# Reshaping a nanobody against an LprI family lysozyme inhibitor

A lone tryptophan sat in a helical patch otherwise rich in glutamates, basic residues and tyrosines. That patch, on a lysozyme inhibitor LprI family protein from Bacillaceae, was the target of a nanobody design run. All structures and binding effects described here came from computation, and none was measured in a laboratory.

Target sequence: MERSLVEFEKALENGTTVEMKQAQGDIFTRWDNMLNEIYQVLEEQLSPRDMDKLREEQRNWIKYRDETAKEAASKYEGGTMESLEYISTQAGLTKERCYELVEGYME

Starting nanobody: QVQLQESGGGLVQPGGSLRLSCAASGDFFSFPLKGWYRQSPGKQRELVATIRPLGITDHVYSVKGRFTISRENAKNAWYLQMNSLKPEDTGVYYCHAKAYNGEESWGQGTQVTVSS

Predicted complex (target, then binder):
């Protein structure tokens, strides 16, 4: 009885989590595409030296993003929310990076 | 490289207010992760508040509602408004900046003393 109720509750959470994860994955993809577009514009506008600096910074930012998402997700280790928190954090940080690059280089 | 200098510390009565300022020189935008830490006598340095590039802030529980971190990019500066100060807020306050590669810069610290 108790075990069956727990399994039922987890199935409901998993269904909701799958839908939310898909939505957050779509949001991440849209911001990642925007980031690539911003990056391409900057390749055309920046000096080779400034663009090399940006490439290194971007590699470091990717590590920062993924490590931050992993830390945020660790609150839910072993649970259905772990992967949702991971992708949600990645999407938010990718959006933030888009705004950061526009503010820093295009205005 | 970025160099940081705090100002605005001092002696204040409980319930009073102080505003700390961090002035940065050098490569301000390469260190996008800004914050304030404090060190009370006999304790380890602890995080107080952070501010990210989009202006998203986070404050430790013990200061929520009383302290507010903010930034002013045009002046290469960020701030800590401290209201409703308590004796346990006494300590040396440090501004902090961090690059995405993990490189950190710290100010020299400013003393905040809250005593009756």
């Amino acid at each position: 009885m108790e075990r069956s109720l727990v399994e039922f509750e987890k199935a409901l959470e998993n269904g909701t989590t799958v839908e939310m994860k898909q939505a957050q994955g779509d949001i991440f993809t849209r911001w990642d595409n925007m980031l690539n577009e911003i990056y391409q514009v900057l390749e055309e506008q920046l000096s080779p030296r400034d663009m090399d600096k940006l490439r290194e910074e971007q590699r470091n930012w990717i590590k920062y993003r993924d490590e931050t998402a992993k830390e945020a997700a660790s609150k839910y280790e072993g649970g259905t929310m772990e992967s949702l928190e991971y992708i949600s954090t990645q999407a938010g940080l990718t959006k933030e990076r888009c705004y950061e690059l526009v503010e820093g280089y295009m205005e | 490289q970025v160099q940081l200098q705090e100002s605005g510390g001092g002696l204040v009565q409980p319930g009073g207010s102080l505003r700390l300022s961090c002035a940065a020189s050098g490569d301000f935008f390469s260190f996008p992760l800004k914050g304030w830490y404090r060190q009370s006598p006999g304790k380890q340095r602890e995080l107080v508040a952070t501010i990210r590039p989009l202006g998203i802030t986070d404050h430790v529980y013990s200061v929520k509602g009383r302290f507010t971190i903010s930034r002013e990019n045009a002046k290469n500066a960020w701030y800590l408004q401290m209201n409703s100060l308590k004796p346990e807020d006494t300590g040396v306050y440090y501004c902090h900046a961090k690059a995405y590669n993990g490189e950190e810069s710290w100010g020299q610290g400013t003393q905040v003393t809250v005593s009756s």

Residues are numbered sequentially along each chain, without an antibody numbering scheme. In the starting model, the nanobody's Y100 lay against the tryptophan, target W61, while its CDR2 loop met the helix bearing target E96 and E100. Each round made substitutions in the parent, the best nanobody so far, and was judged against it.

## Round 1: N101→Q

N101, in the nanobody's CDR3, rested against target N60. Changing it to glutamine was predicted to be severely damaging. The variant could not be placed reliably on the target. Glutamine keeps the amide but adds a methylene, so the extra length may have been hard to accommodate.

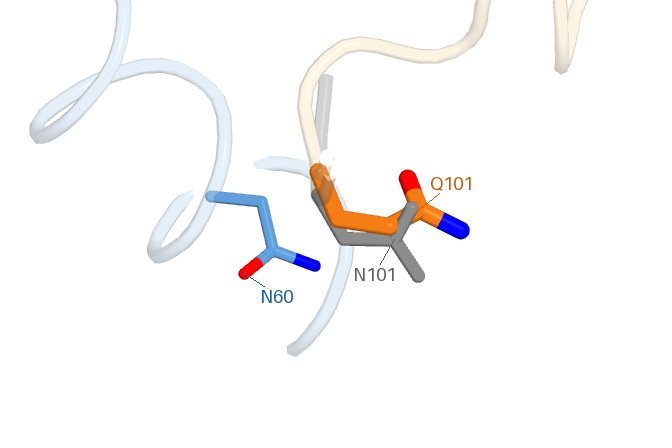
N101→Q beside target N60, with the old side chain in gray, the new one in orange and target residues in blue. Only one of the repeated predictions is pictured each time, with dashes for its possible hydrogen bonds; the text goes by what most predictions agree on, which may be fewer bonds.

## Round 2: F29→N, R52→V and N101→T

In the parent, F29 of CDR1 grazed target E57, R52 of CDR2 formed a salt bridge with target E96, and N101 touched target N60. Together, the substitutions were expected to reduce affinity, and no dependable complex emerged. Losing the charge pair was a plausible cause, though the other changes could have contributed.

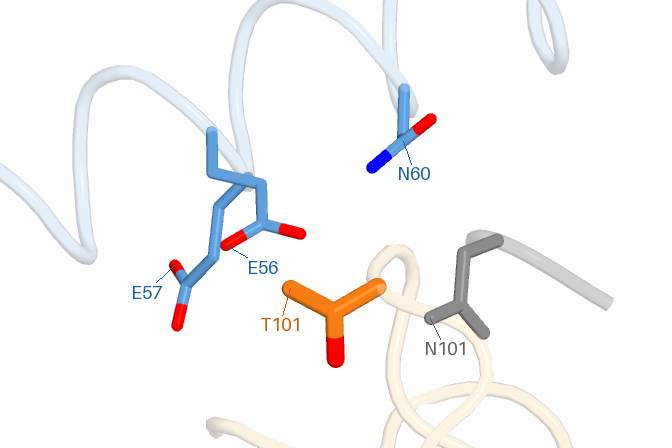
N101→T with target E56, E57 and N60.

## Round 3: N101→H

Histidine next replaced N101, the CDR3 residue lying against target N60. A steep fall in affinity was predicted, with the binding mode left uncertain. Like glutamine, histidine is larger than asparagine, which suggested limited room here.

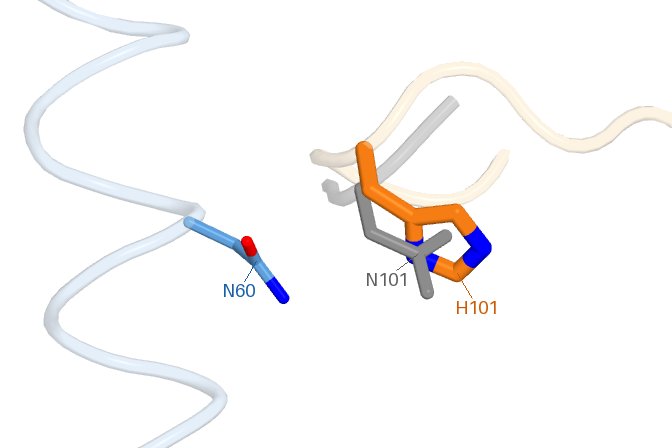
N101→H next to target N60.

## Round 4: L54→Y and Y100→I

L54 of CDR2 leaned on target E96 and Y99. The nanobody's Y100 nestled against target N60, W61, Y64 and E100, hydrogen bonding to the last. Replacing both was predicted to be highly damaging, and the model found no convincing fit. Isoleucine lacks tyrosine's flat ring and hydroxyl, while a ring at 54 may have crowded the helix; the effects could not be separated.

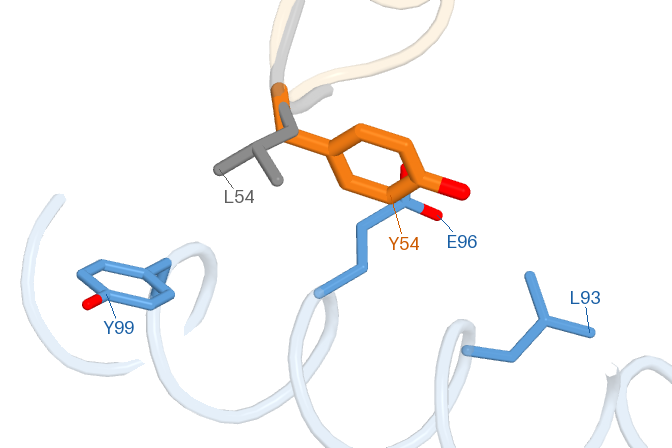
L54→Y with target L93, E96 and Y99, the variant overlaid on the parent's pose.

## Round 5: R52→Y and Y100→F

This pair altered R52, the salt-bridge partner of target E96, and Y100, the hydrogen-bond partner of target E100. It was expected to reduce affinity sharply. No trustworthy arrangement was found. Phenylalanine preserved the ring at 100, but the variant gave up both a hydroxyl and a positive charge facing glutamates, and either loss might have mattered.

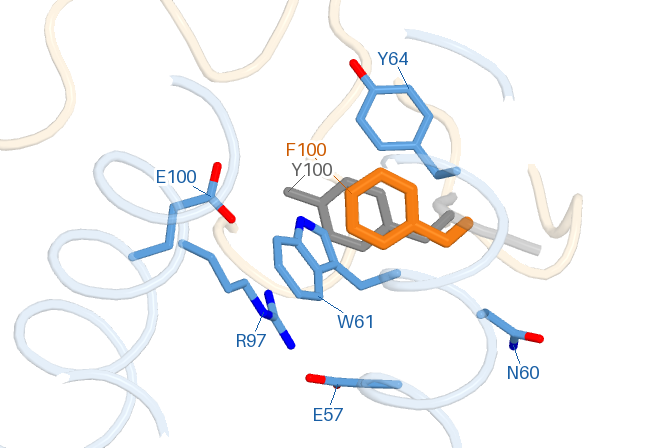
Y100→F among target E57, N60, W61, Y64, R97 and E100.

## Round 6: L33→H

L33, in CDR1, made a nonpolar contact with target Y64. Histidine in its place was predicted to be advantageous, and this variant became the parent.

H33 stayed against Y64 and added a hydrogen bond to it. Elsewhere in the loop, F29 settled onto target E103 and G104, and S30 hydrogen bonded to target E57. The gain may have come from the new polar contact, better seating of CDR1, or both.

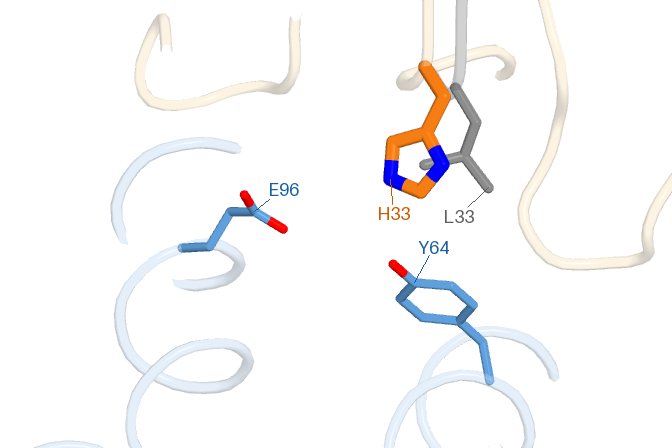
L33→H with target Y64 and E96.

## Round 7: P53→I and N101→S

The nanobody's P53, in CDR2, now sat against target E96 and E100, and N101 still met target N60. The double substitution was expected to enhance affinity and was carried forward.

I53 lay across target Y99, E100 and E103, S101 only brushed N60, and the nanobody's Y100 gained contact with target R97. Isoleucine may have covered the helix better, or the smaller serine may have let CDR3 settle. Neither was tested alone.

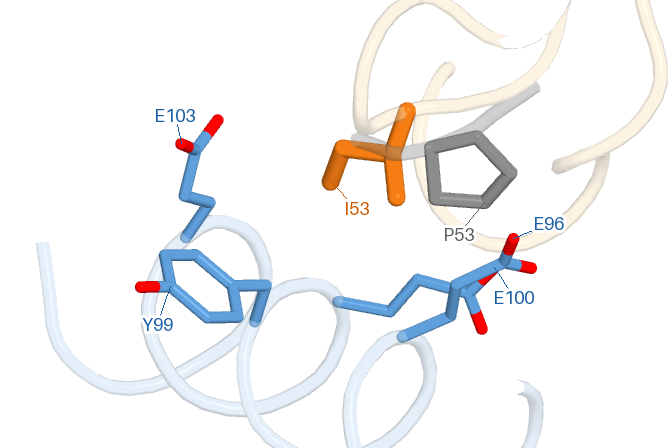
P53→I with target E96, Y99, E100 and E103.

## Round 8: S101→R

Arginine replaced the new S101, which had only slight contact with target N60. The prediction was strongly damaging, with no well-defined complex. Although the site was rich in glutamates, a long cationic side chain apparently did not suit this position, consistent with the earlier hints of crowding.

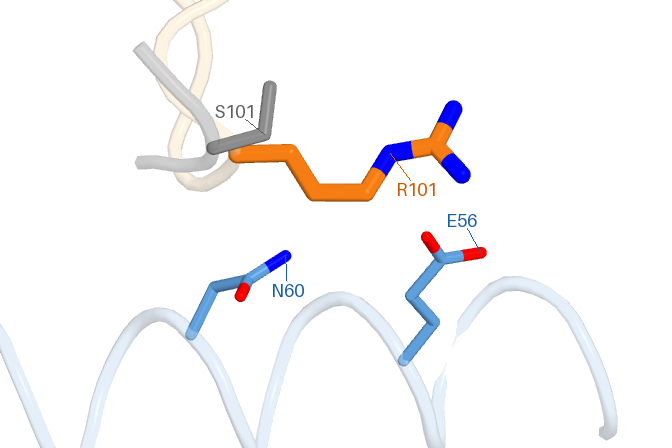
S101→R near target E56 and N60, the variant overlaid on the parent's pose.

## Round 9: P32→H, I53→Q and I56→N

P32 of CDR1 skimmed target E100. In CDR2, I53 covered target Y99, E100 and E103, and I56 just reached target E96. Changing all three was expected to reduce affinity.

The nanobody shifted on the target. H32 met Y64, Q53 lay against L93, E96 and E100 with a hydrogen bond to E100, and N56 had no lasting partner. The nanobody's F28 and L54 picked up target Y105 and G92, respectively. However, F29 left target E103 and G104, and S30 traded its hydrogen bond to target K53 for one to R97. The new contacts seemingly did not repay the disturbance to CDR1.

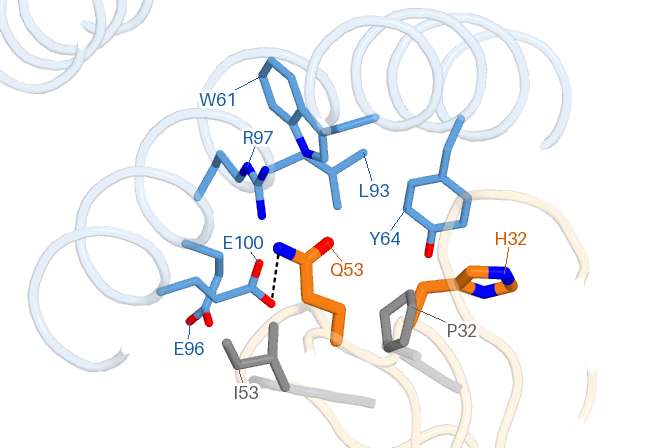
I53→Q and P32→H with target W61, Y64, L93, E96, R97 and E100, the parent overlaid on the new pose.

## Round 10: H33→Y and I53→R

The parent's H33 rested on target Y64, and its I53 on target Y99, E100 and E103. These substitutions were predicted to be very damaging, leaving the nanobody without a credible placement. Both enlarged a residue already in contact, so bulk may have outweighed any attraction between arginine and the glutamates.

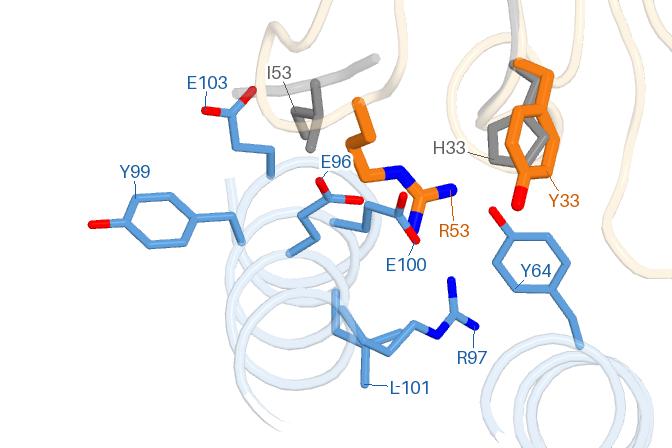
I53→R and H33→Y with target Y64, E96, R97, Y99, E100 and E103, the variant overlaid on the parent's pose.

## Round 11: R52→G and Y100→L

R52 still paired with target E96, while the nanobody's Y100 contacted target N60, W61, Y64, R97 and E100. Swapping them for glycine and leucine was expected to reduce affinity greatly. The docking became unreliable, probably because the changes together removed a salt bridge, an aromatic ring and the hydroxyl that bonded to E100.

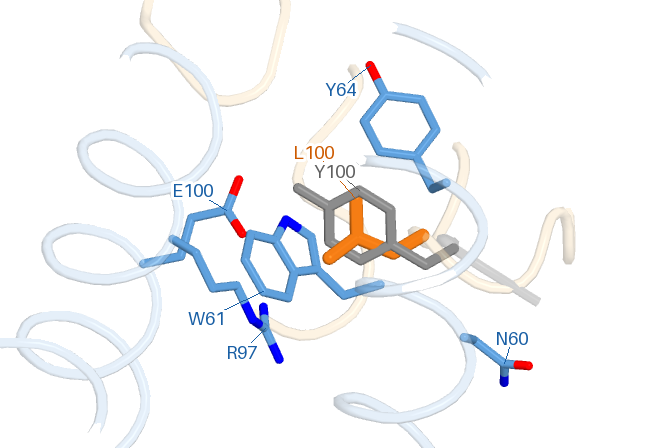
Y100→L among target N60, W61, Y64, R97 and E100, the variant overlaid on the parent's pose.

## Round 12: P32→N

This time P32, with its glancing contact to target E100, was changed alone. Asparagine was predicted to be severely damaging.

N32 moved against target Y64. F29 slid from target E103 and G104 to E57, and S30 again switched from target K53 to R97. The resemblance to round 9 suggested that proline's rigid backbone held CDR1 in shape, a role its slight contact would not reveal.

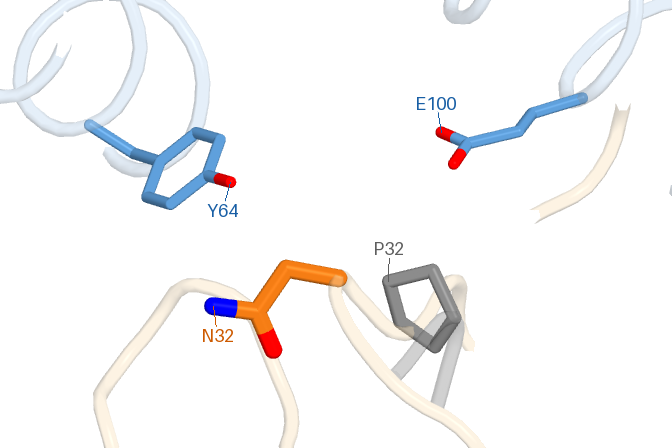
P32→N with target Y64 and E100.

## Round 13: S101→K

Lysine was tried in place of S101, at the fringe of target N60. It was expected to reduce affinity drastically, and the complex could not be modelled with confidence. Length was again a likely problem, perhaps compounded by repulsion from nearby target R59 and K63.

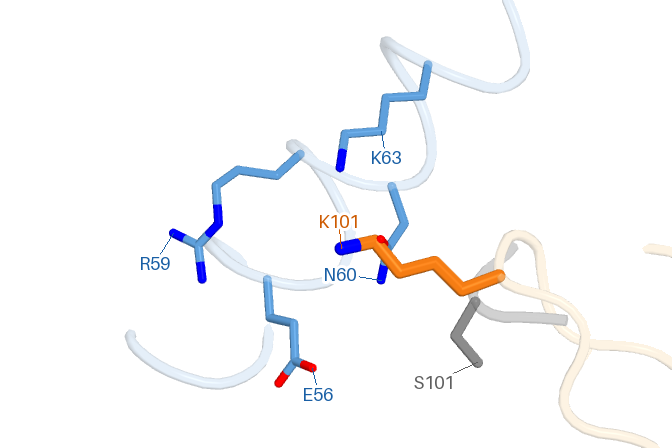
S101→K with target E56, R59, N60 and K63, the variant overlaid on the parent's pose.

## Round 14: Y100→D

The nanobody's Y100, set among target N60, W61, Y64, R97 and E100, became aspartate. This single substitution was predicted to be highly damaging and yielded no reliable binding mode. Aspartate would strip away the aromatic packing and put a negative charge near E100, where tyrosine had supplied a hydrogen bond.

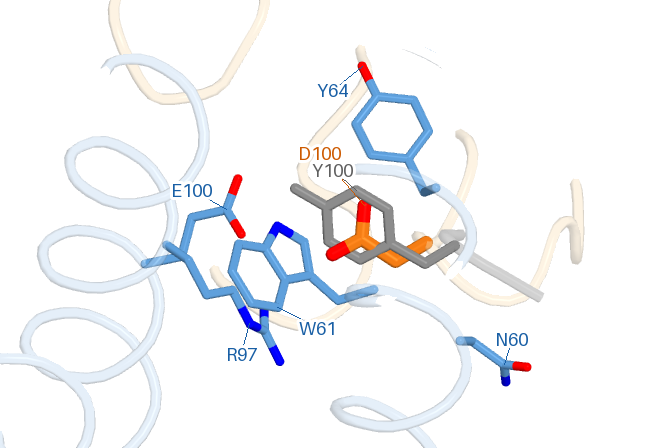
Y100→D among target N60, W61, Y64, R97 and E100, the variant overlaid on the parent's pose.

## Round 15: S30→R, P32→Y and I56→N

S30 of CDR1 hydrogen bonded to target K53 and E57, while P32 and I56 lightly touched target E100 and E96, respectively. A large loss of affinity was predicted for the trio, whose position on the target remained unresolved. Losing the proline could have sufficed, given round 12, though arginine may also have fitted poorly where a small hydroxyl had bridged opposite charges.

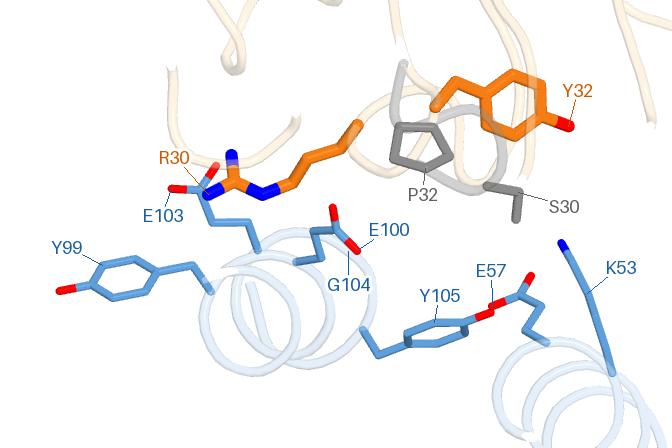
S30→R and P32→Y with target K53, E57, Y99, E100, E103, G104 and Y105, the variant overlaid on the parent's pose.

## Round 16: H33→L, I53→T and D58→N

H33 lay against target Y64, I53 spanned target Y99, E100 and E103, and D58 of CDR2 had no persistent contact. The combination was expected to enhance affinity, and all three substitutions were kept.

The restored L33 packed against Y64, to which the nanobody's R52 now hydrogen bonded. T53 sat against target E96 and E100, with a backbone hydrogen bond to E96 and another hydrogen bond to E100. A compact polar residue plausibly suited this acidic surface. N58 remained out of steady contact, though removing a negative charge might have helped. No individual substitution could be credited.

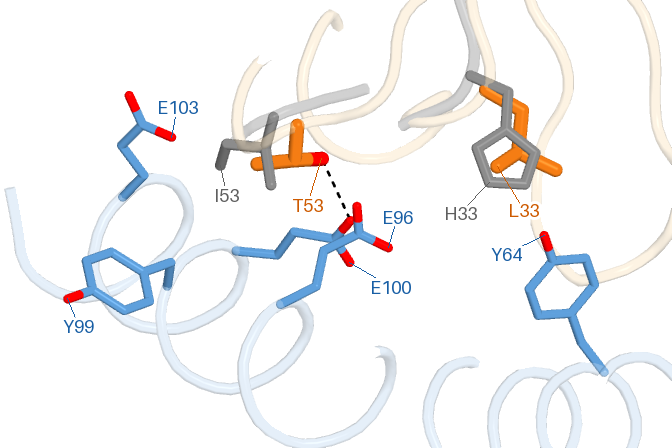
I53→T and H33→L with target Y64, E96, Y99, E100 and E103.

## The final design

The round 16 variant was the best overall, with a confidently modelled interface and a predicted affinity far above the starting nanobody's. It differed from the start by P53→T, D58→N and N101→S.

Final nanobody: QVQLQESGGGLVQPGGSLRLSCAASGDFFSFPLKGWYRQSPGKQRELVATIRTLGITNHVYSVKGRFTISRENAKNAWYLQMNSLKPEDTGVYYCHAKAYSGEESWGQGTQVTVSS

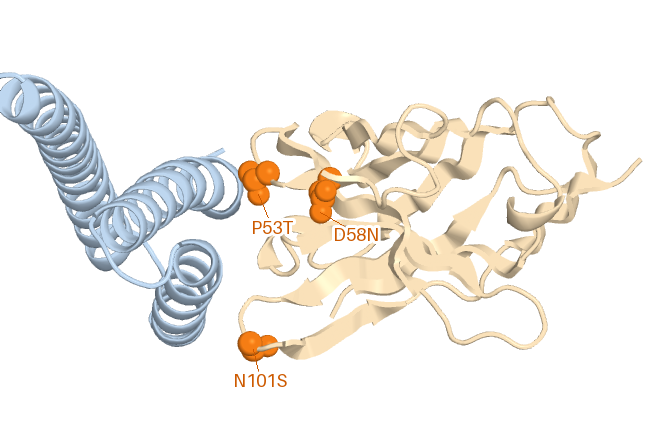
The whole final complex, with the target in pale blue, the nanobody in pale orange and side chains that differ from the start as orange spheres.

## What this target wants from a binder

The predictions favored tyrosine at nanobody position 100, with its ring among target N60, W61, Y64 and R97 and a hydrogen bond to E100. They also favored arginine at 52, reaching target E96 and Y64. Every variant lacking either fared worse, although R52 was never changed alone. The best model paired these with a compact hydrogen-bonding threonine at 53 and leucine at 54 against target K95, E96 and Y99. Framework N73 hydrogen bonded to target E103.

In CDR1, the favored arrangement had proline at 32 and a medium-sized leucine or histidine at 33 against target Y64. The nanobody's F29 covered target E103 and G104, S30 bridged target K53 and E57, and D27 formed a salt bridge with K53.

The predictions argued against anything larger than asparagine at 101, against replacing P32, and against a negative charge at 100. Adding arginine or lysine simply because the site was acidic found no support either: every variant that introduced one was predicted to bind far more weakly.